The target was a ferredoxin from an unclassified Candidatus Melainabacteria, a member of a family of small iron-sulfur proteins that carry electrons. The site posed a mixed chemical problem. Trp64, Leu12 and Val49 offered greasy surface, while His10, Lys8, Arg45 and Arg48 brought polarity and positive charge close by, and the loops around Phe7 and Pro65 exposed backbone groups. A binder had to cover the first without neglecting the rest.

Target sequence: MQHNIPFKKHVLVCLNETCKCQGGDKVFEKLKARIKELNLKKTFRPSRVICLGLCGKGPNVVVWPEGTVYCGFSEDNVEDLIQKHLLNNEVLTDLLYKADIPS

The starting design was a minibinder of 79 residues.

Starting binder sequence: MHYPNNYLLIAEKDGKRLKALAVKTDKENKYYILVAAGGEQYYSKEVDVPKEKLLDVIIEIFTEVLGVDPKDITVIDLN

Predicted starting complex, target first:
Amino acid sequence: MQHNIPFKKHVLVCLNETCKCQGGDKVFEKLKARIKELNLKKTFRPSRVICLGLCGKGPNVVVWPEGTVYCGFSEDNVEDLIQKHLLNNEVLTDLLYKADIPS
Amino acid sequence: MHYPNNYLLIAEKDGKRLKALAVKTDKENKYYILVAAGGEQYYSKEVDVPKEKLLDVIIEIFTEVLGVDPKDITVIDLN
Repeated sequence: MQHNIPFKKHVLVCLNETCKCQGGDKVFEKLKARIKELNLKKTFRPSRVICLGLCGKGPNVVVWPEGTVYCGFSEDNVEDLIQKHLLNNEVLTDLLYKADIPS
Repeated sequence: MHYPNNYLLIAEKDGKRLKALAVKTDKENKYYILVAAGGEQYYSKEVDVPKEKLLDVIIEIFTEVLGVDPKDITVIDLN
């Protein structure tokens, strides 16, 4: 195992102009606050990122290392992300990015 | 000249698919380099490099640290 960074997973919250206007800042702040409240700061790292080339159906959230991409992610989804995906490896299938749908 | 803030790379090593994501932090010249295999973290490092050197550093990690043949690396520009 070749780890220099202690976190088990990174949660990448996209902050491009579209995601920010759709509440991406609030998603990030709630995610960060809940991780702190649950004493999970050493395990899961929320990070702000510039757009990863995803469509404008934000807010977009990526979970790494799985590479899971969520679209239309709101503050109301934060608790499910933590309890289901981060802690129990249960993907939030209704939020998955669907790249095969043309705009 | 425009350089991406993020890179996605795919590589093959001994039949294993490696996926790498380079992510800019909120500090200038600081990036997380995250490598996954099979949905698990394989390698991770925080680096302090200029934006224009980021790709070179990622490729050096793949070749010199992870032992990937350069011809087996695919760079996907997220810009």

In its modelled complex, binder Lys19, Leu21, Leu34 and Ala36 all lay against target Trp64. Val23 met Val49, Asn6 met Leu52, Gln41 met Pro65, and Tyr32 hydrogen-bonded to Arg45. All structures and binding effects described here were computed, the effects coming from a structure prediction model's own judgement of the interface; none was measured. Each variant was compared with the baseline, the best design up to that point.

### Lys19→Arg

Predicted affinity for the Lys19→Arg variant went down, so the baseline stayed as it was. Lys19, on the binder's second strand, had rested against target Trp64. The model could not place Arg19 reliably. Both side chains are positively charged, so charge alone does not explain the loss; arginine's larger head group may have fitted less well here.

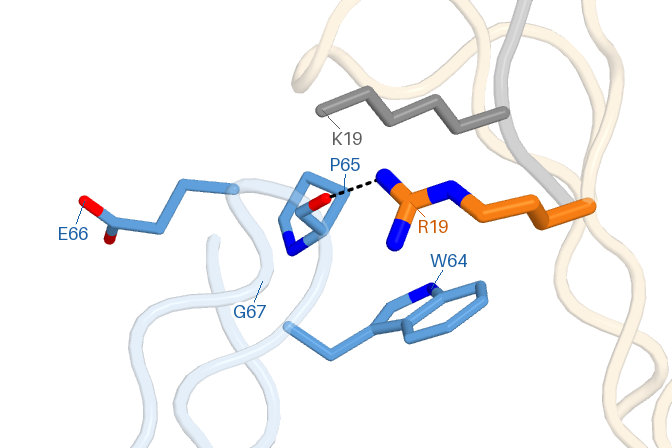
Close-up of Lys19→Arg near target Trp64 and Pro65, with the old side chain in gray, the new one in orange and the target's residues in blue. Each close-up shows one of several predicted models, with close polar atoms joined by dashes; the text follows the consensus of the predictions, so the two can differ.

### Leu21→Lys

Of the two, the baseline and the Leu21→Lys variant, the better predicted binder of the target was the baseline, by a wide margin. Leu21, also on strand 2, had covered Trp64 with a greasy side chain. No trustworthy placement emerged for Lys21. A likely reason is that a charged group is poorly suited to replacing a hydrophobic one against this surface.

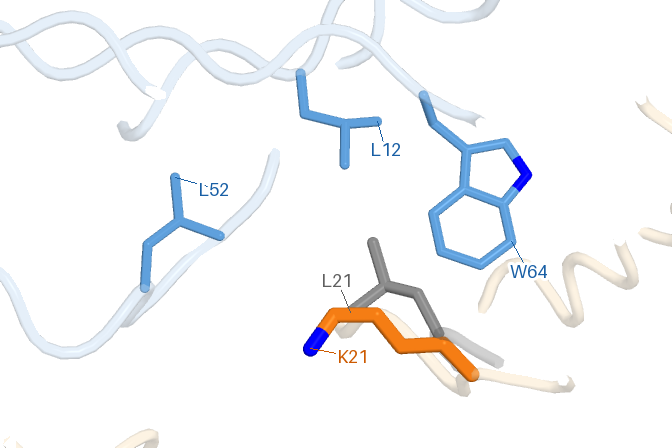
Close-up of Leu21→Lys, with target Leu12, Leu52 and Trp64.

### Tyr32→Met, Gln41→Glu and Lys45→Phe

Put simply, Tyr32→Met, Gln41→Glu and Lys45→Phe together were predicted to make this binder stick to the target less tightly. The baseline was kept. Tyr32 had hydrogen-bonded to target Arg45, and Gln41 had lain against Pro65, while Lys45 had no steady partner. None of the three replacements was placed with confidence. Methionine cannot replace tyrosine's hydrogen bond, which may have contributed, but the three effects cannot be separated here.

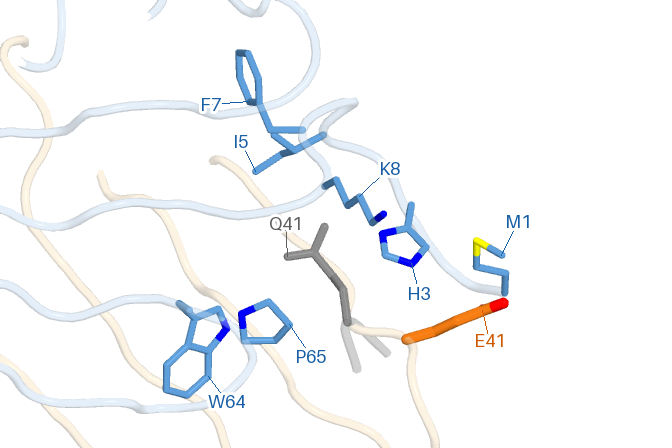
Close-up of Gln41→Glu, the variant laid onto the earlier design's pose, with target Phe7, Lys8, Trp64 and Pro65.

### Ser44→Leu

Predicted affinity for the Ser44→Leu variant stayed about the same, and the baseline did not change. Ser44, on strand 4, had only brushed target His3, Asn4 and Ile5. Leu44 reached Phe7, and neighboring Gln41 gained contacts with Ile5 and Phe7 plus a hydrogen bond to the backbone of Lys8. Why these additions brought no predicted benefit is not clear from the contacts.

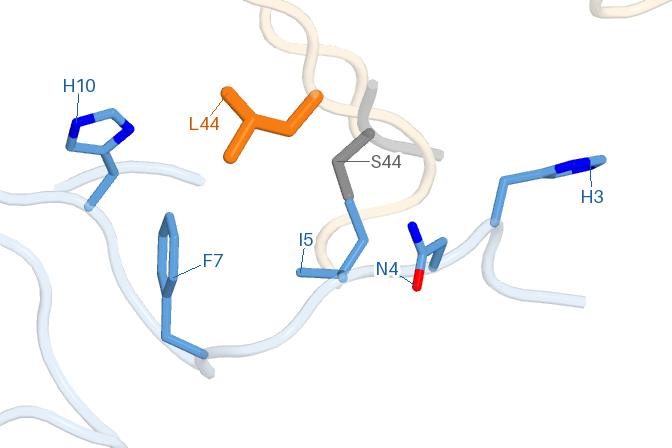
Close-up of Ser44→Leu, with target His3, Asn4, Ile5, Phe7 and His10.

### Asn6→Ile, Leu34→Ile and Leu78→Phe

Of the two, the baseline and the Asn6→Ile, Leu34→Ile and Leu78→Phe variant, the baseline was predicted to be much the better binder. Asn6 had met target Leu52, Leu34 had covered His10 and Trp64, and Leu78 had grazed Leu52 and Gly53. The model was unsure of all three new side chains. Leu34 had the most central role, and isoleucine's different shape may have suited its place poorly, but the blame cannot be assigned.

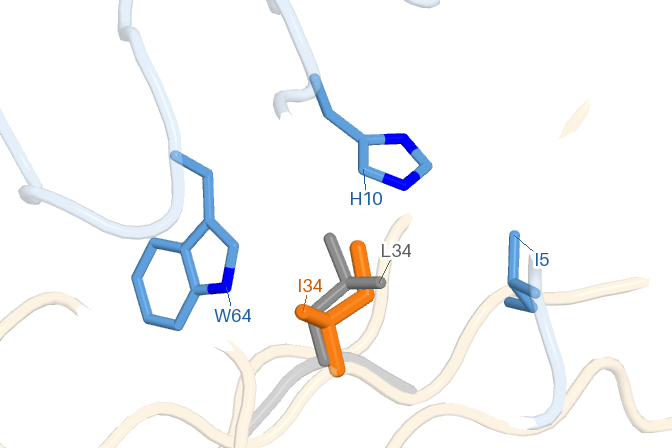
Close-up of Leu34→Ile, the variant laid onto the earlier design's pose, with target Ile5, His10 and Trp64.

### Tyr42→Glu

Put simply, Tyr42→Glu was predicted to make this binder stick to the target more tightly, and it became part of the baseline. The residue itself, on strand 4, did little: Tyr42 had grazed target His3, and Glu42 grazed Pro6. The changes lay around it. Leu8 now met Trp64, Lys19 also reached Pro65, and Ser44 hydrogen-bonded to His10. Removing a bulky aromatic from the margin may have let its neighbors settle.

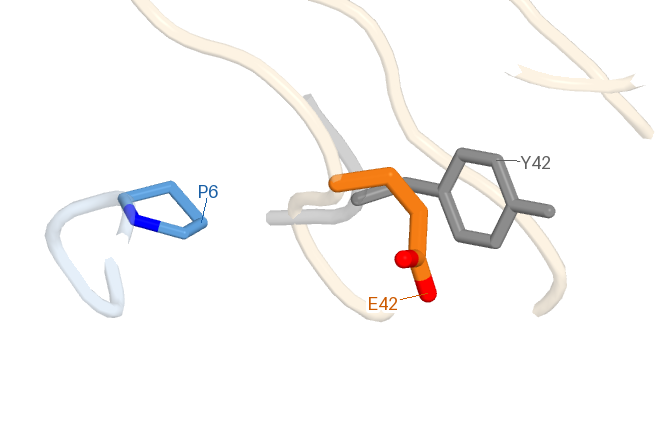
Close-up of Tyr42→Glu, the old binder laid onto the new pose, with target Pro6.

### Leu34→His

Predicted affinity for the Leu34→His variant went down sharply, and the baseline was retained. His34 still touched target His10 and Trp64, and even added a hydrogen bond to His10. Yet Leu8 lost Trp64, Lys19 lost Pro65, and Gln41 lost a hydrogen bond to the backbone of Phe7. Histidine is more polar than leucine, so it was probably a weaker partner for the greasy part of this surface.

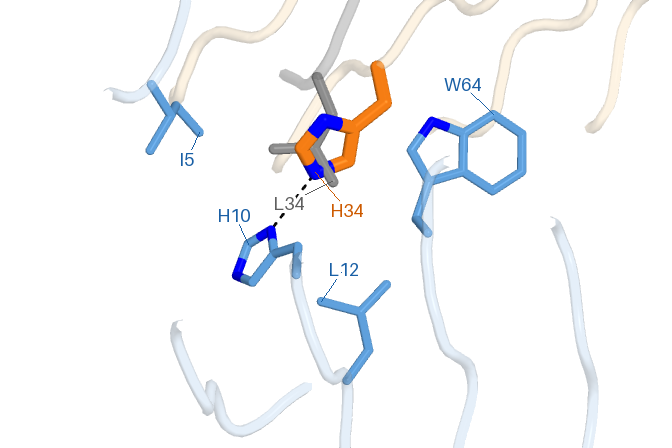
Close-up of Leu34→His, with target Ile5, His10, Leu12 and Trp64.

### Ser44→Phe

Of the two, the baseline and the Ser44→Phe variant, the better predicted binder was the variant, which became the new baseline. Ser44 had touched target Pro6 and hydrogen-bonded to His10. Phe44 gave up that hydrogen bond but lay against Phe7, His10 and Arg45. A large aromatic side chain offers far more surface than serine, which probably outweighed the lost polar contact.

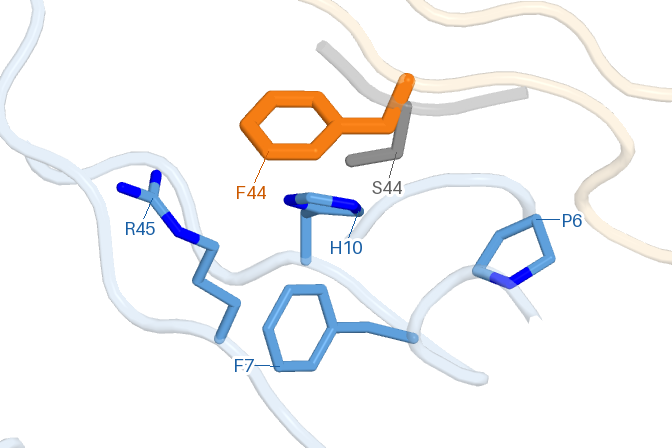
Close-up of Ser44→Phe, with target Pro6, Phe7, His10 and Arg45.

### Lys19→Arg, Ala36→Leu and Glu40→Asp

Put simply, Lys19→Arg, Ala36→Leu and Glu40→Asp together were predicted to make this binder stick to the target far less tightly. The baseline stood. Lys19 had been well engaged, touching target Trp64 and Pro65 and hydrogen-bonding to the backbone of Pro65 and Pro102. Ala36 had nestled against Trp64 and Pro65, and Glu40 had skimmed Pro65. The new side chains had no dependable positions. Leucine may have been too bulky at position 36, though this combination cannot prove it.

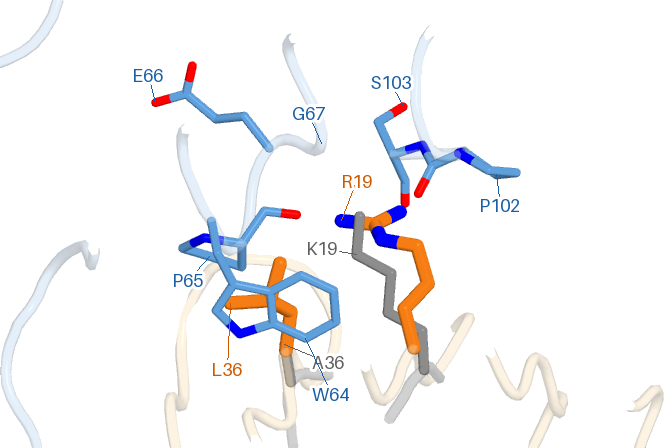
Close-up of Lys19→Arg and Ala36→Leu, the variant laid onto the earlier design's pose, with target Trp64, Pro65 and Pro102.

### Lys19→Arg, on the newer baseline

Predicted affinity for the Lys19→Arg variant stayed about the same, so the baseline kept Lys19. Arg19 held on to target Trp64 and the hydrogen bond to the backbone of Pro65, but lost the one to Pro102. Ala36 also lost Pro65. Keeping the positive charge and the main contacts may explain the small effect. It also suggests that arginine alone did not cause the previous variant's large loss.

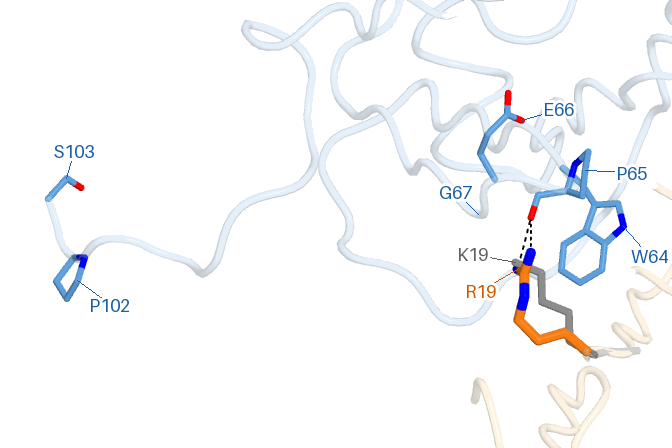
Close-up of Lys19→Arg, with target Trp64, Pro65 and Pro102.

### Leu66→Met

Of the two, the baseline and the Leu66→Met variant, neither was predicted to be clearly the better binder, and the baseline was left alone. Position 66 sits on the binder's helix, and neither side chain had a steady target contact. Swapping one hydrophobic residue for another away from the interface would be expected to matter little.

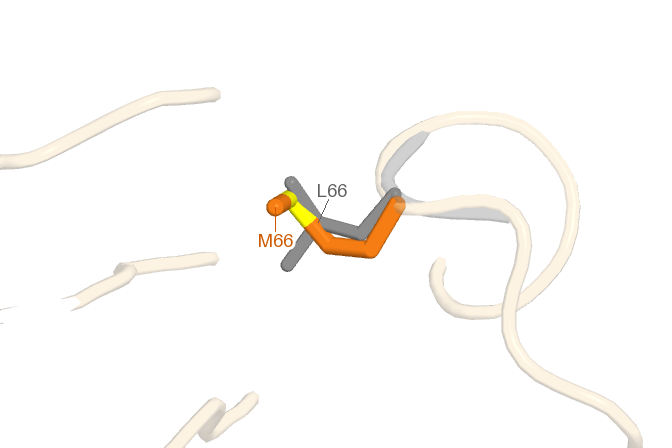
Close-up of Leu66→Met, where no target residue is close enough to be drawn.

### Gln41→Glu

Put simply, Gln41→Glu was predicted to make this binder stick to the target less tightly, and the baseline kept Gln41. Glu41 preserved hydrogen bonds to target His10 and the backbone of Phe7, but lost the one to Trp64. Leu8 also left Trp64, while Asp26 gained contact with Arg48. The weakened hold on Trp64 is one plausible reason.

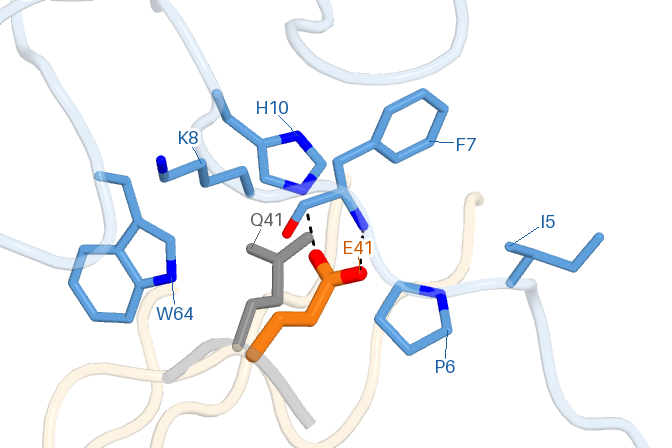
Close-up of Gln41→Glu, with target Phe7, Lys8, His10 and Trp64.

### Gly39→Gln

Predicted affinity for the Gly39→Gln variant stayed about the same, and the baseline was unchanged. Gly39, in a loop, had skimmed target Pro65. Gln39 skimmed Pro65, Glu66 and Ser103 without a firm hold on any of them, which fits the lack of a clear effect.

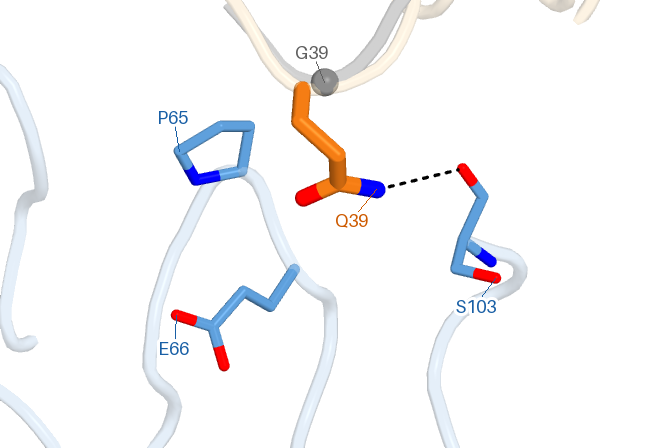
Close-up of Gly39→Gln, with target Pro65, Glu66 and Ser103.

### Lys19→Arg, Tyr32→Leu and Gln41→Pro

Of the two, the baseline and the Lys19→Arg, Tyr32→Leu and Gln41→Pro variant, the variant was predicted to be the better binder. All three mutations entered the baseline. Arg19 kept target Trp64 and the backbone of Pro65. Leu32 only grazed Leu12 and Ser47, where Tyr32 had met Ser47 and Val49. Pro41 met Lys8 in place of Gln41's hydrogen bonds, and Leu34 gained Leu12. Since arginine alone had been neutral, the gain probably needed one or both of the other mutations, but the contacts do not show which.

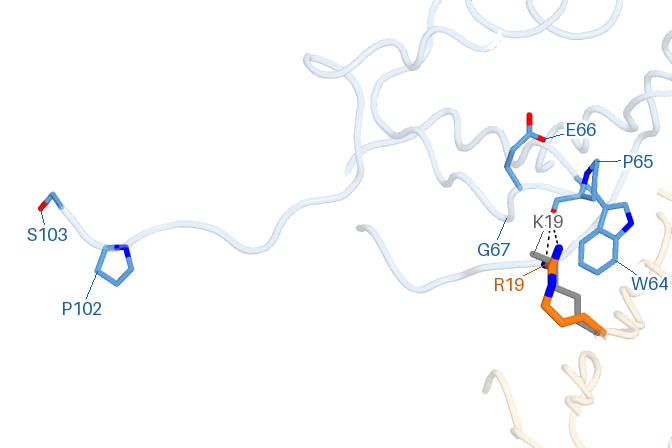
Close-up of Lys19→Arg, with target Trp64, Pro65 and Pro102.

### Pro41→Ile

Put simply, Pro41→Ile was predicted to make this binder stick to the target less tightly, so Pro41 remained in the baseline. Ile41 touched more of the target than proline had, reaching Phe7, Lys9, His10, Trp64 and Pro65 rather than Lys8. The contacts alone do not account for the loss; more touching did not mean a better predicted fit.

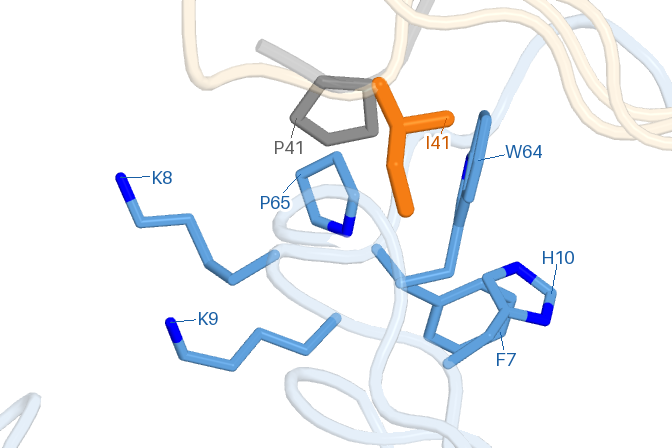
Close-up of Pro41→Ile, with target Phe7, Lys8, His10, Trp64 and Pro65.

### Ala36→Met

Predicted affinity for the Ala36→Met variant went down by a large amount, and the baseline kept Ala36. Met36 touched target Trp64 and added Pro65. However, Arg19 and Leu21 both lost Trp64, and Arg19 lost its hydrogen bond to the backbone of Pro65. The longer side chain probably crowded out neighbors that shared the tryptophan.

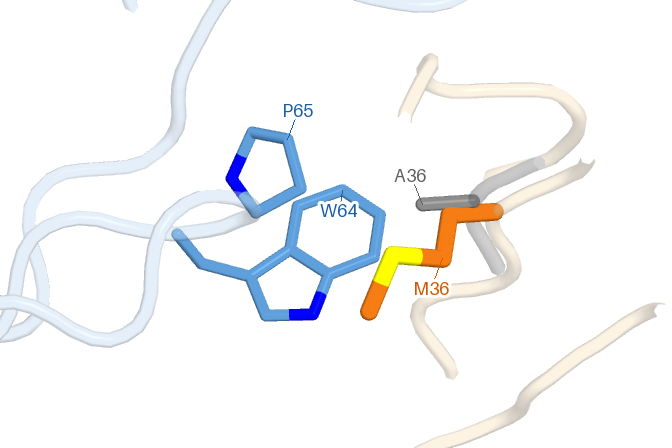
Close-up of Ala36→Met, with target Trp64 and Pro65.

### Glu42→Lys

Of the two, the baseline and the Glu42→Lys variant, neither was predicted to be clearly better, and Glu42 was kept. Glu42 had no steady target contact, and Lys42 merely grazed Pro6. Arg17 gained contact with Ser103, including a hydrogen bond to its backbone, and Tyr43 met Asn4. Reversing the charge probably mattered little because the side chain was barely engaged.

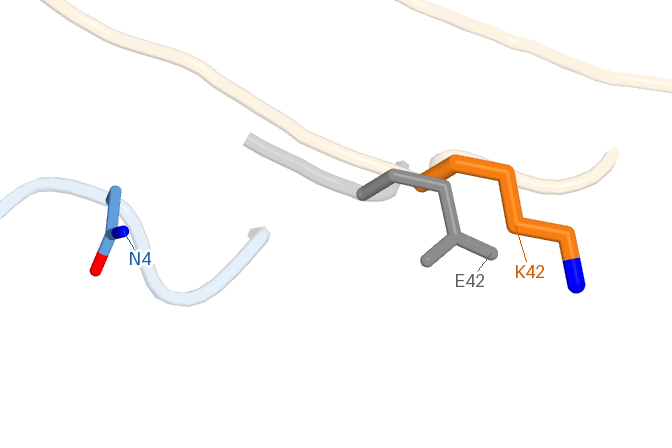
Close-up of Glu42→Lys, with target Asn4.

### Glu42→Arg

Put simply, Glu42→Arg was predicted to make this binder stick to the target about as well as before, and the baseline did not move. Arg42 grazed target Asn4 and Pro6 but held neither firmly. As with lysine, a positive charge at this margin seemed to find little to work with.

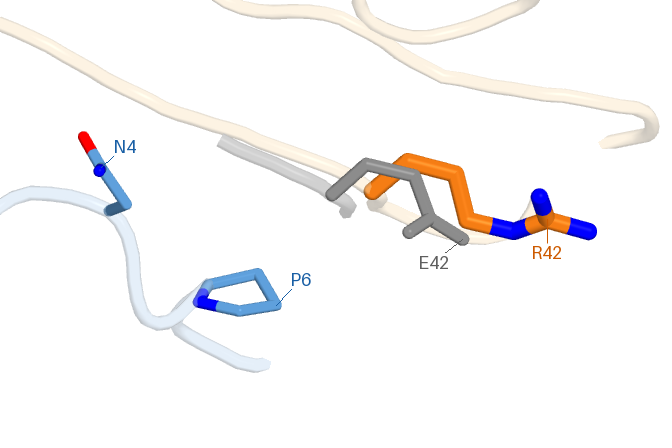
Close-up of Glu42→Arg, with target Asn4 and Pro6.

### Asn6→Tyr, Asp26→Tyr and Tyr43→His

Predicted affinity for the Asn6→Tyr, Asp26→Tyr and Tyr43→His variant went down greatly, and the baseline was kept. Asp26 had formed a salt bridge with target Arg48, while Asn6 had grazed Ile50 and Cys51, and Tyr43 had grazed Asn4. None of the new side chains could be positioned confidently. Tyrosine lacks aspartate's negative charge, so losing the salt bridge may have hurt, but the other two mutations could also have contributed.

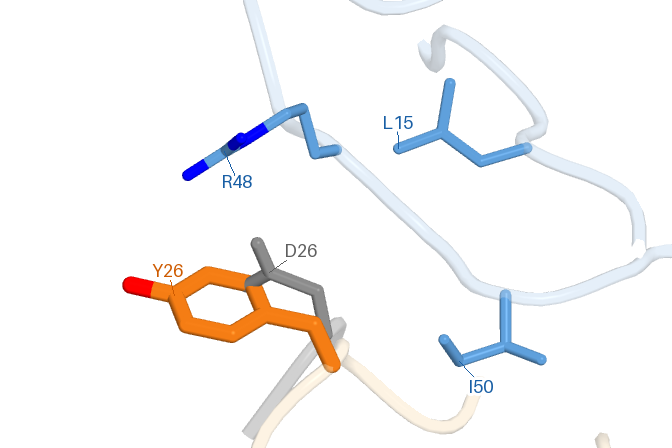
Close-up of Asp26→Tyr, with target Leu15, Arg48 and Ile50.

### The final design and what this target wants

The best design overall carried Lys19→Arg, Tyr32→Leu, Gln41→Pro, Tyr42→Glu and Ser44→Phe. It was predicted to bind far better than the starting design, with a confidently modelled interface.

Final binder sequence: MHYPNNYLLIAEKDGKRLRALAVKTDKENKYLILVAAGGEPEYFKEVDVPKEKLLDVIIEIFTEVLGVDPKDITVIDLN

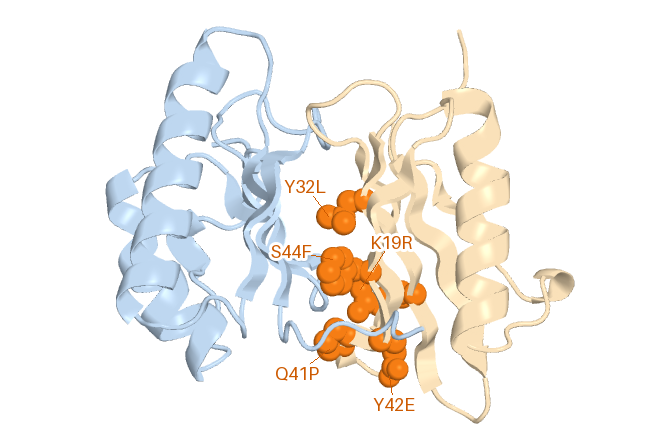
The whole final complex, with the target in pale blue, the binder in pale orange and the side chains that differ from the start as orange spheres.

The predictions favored a compact, greasy center around target Trp64. Leucine suited binder position 21, where lysine was strongly disfavored, and position 34, where histidine was too; isoleucine at 34 was tried only in company. Position 36 called for small alanine: methionine fared far worse, and leucine did so within a combination.

Around that center, position 44 favored phenylalanine, which reached Phe7 and His10. Position 19 accepted lysine or arginine on the later baselines, near Trp64 and the Pro65 backbone, though arginine had looked worse at the start. At position 41, glutamate was worse than glutamine and isoleucine worse than proline; proline's own benefit, like that of leucine at 32, was never isolated. Asp26 is worth keeping for its modelled salt bridge with Arg48, though its value was tested only alongside other mutations.

At position 42, glutamate was favored over tyrosine, but lysine and arginine did about as well as glutamate, so its negative charge does not seem essential. The main things to avoid, on these predictions, are charge or added polarity against Trp64, bulk at position 36, and judging a mutation by its number of contacts alone.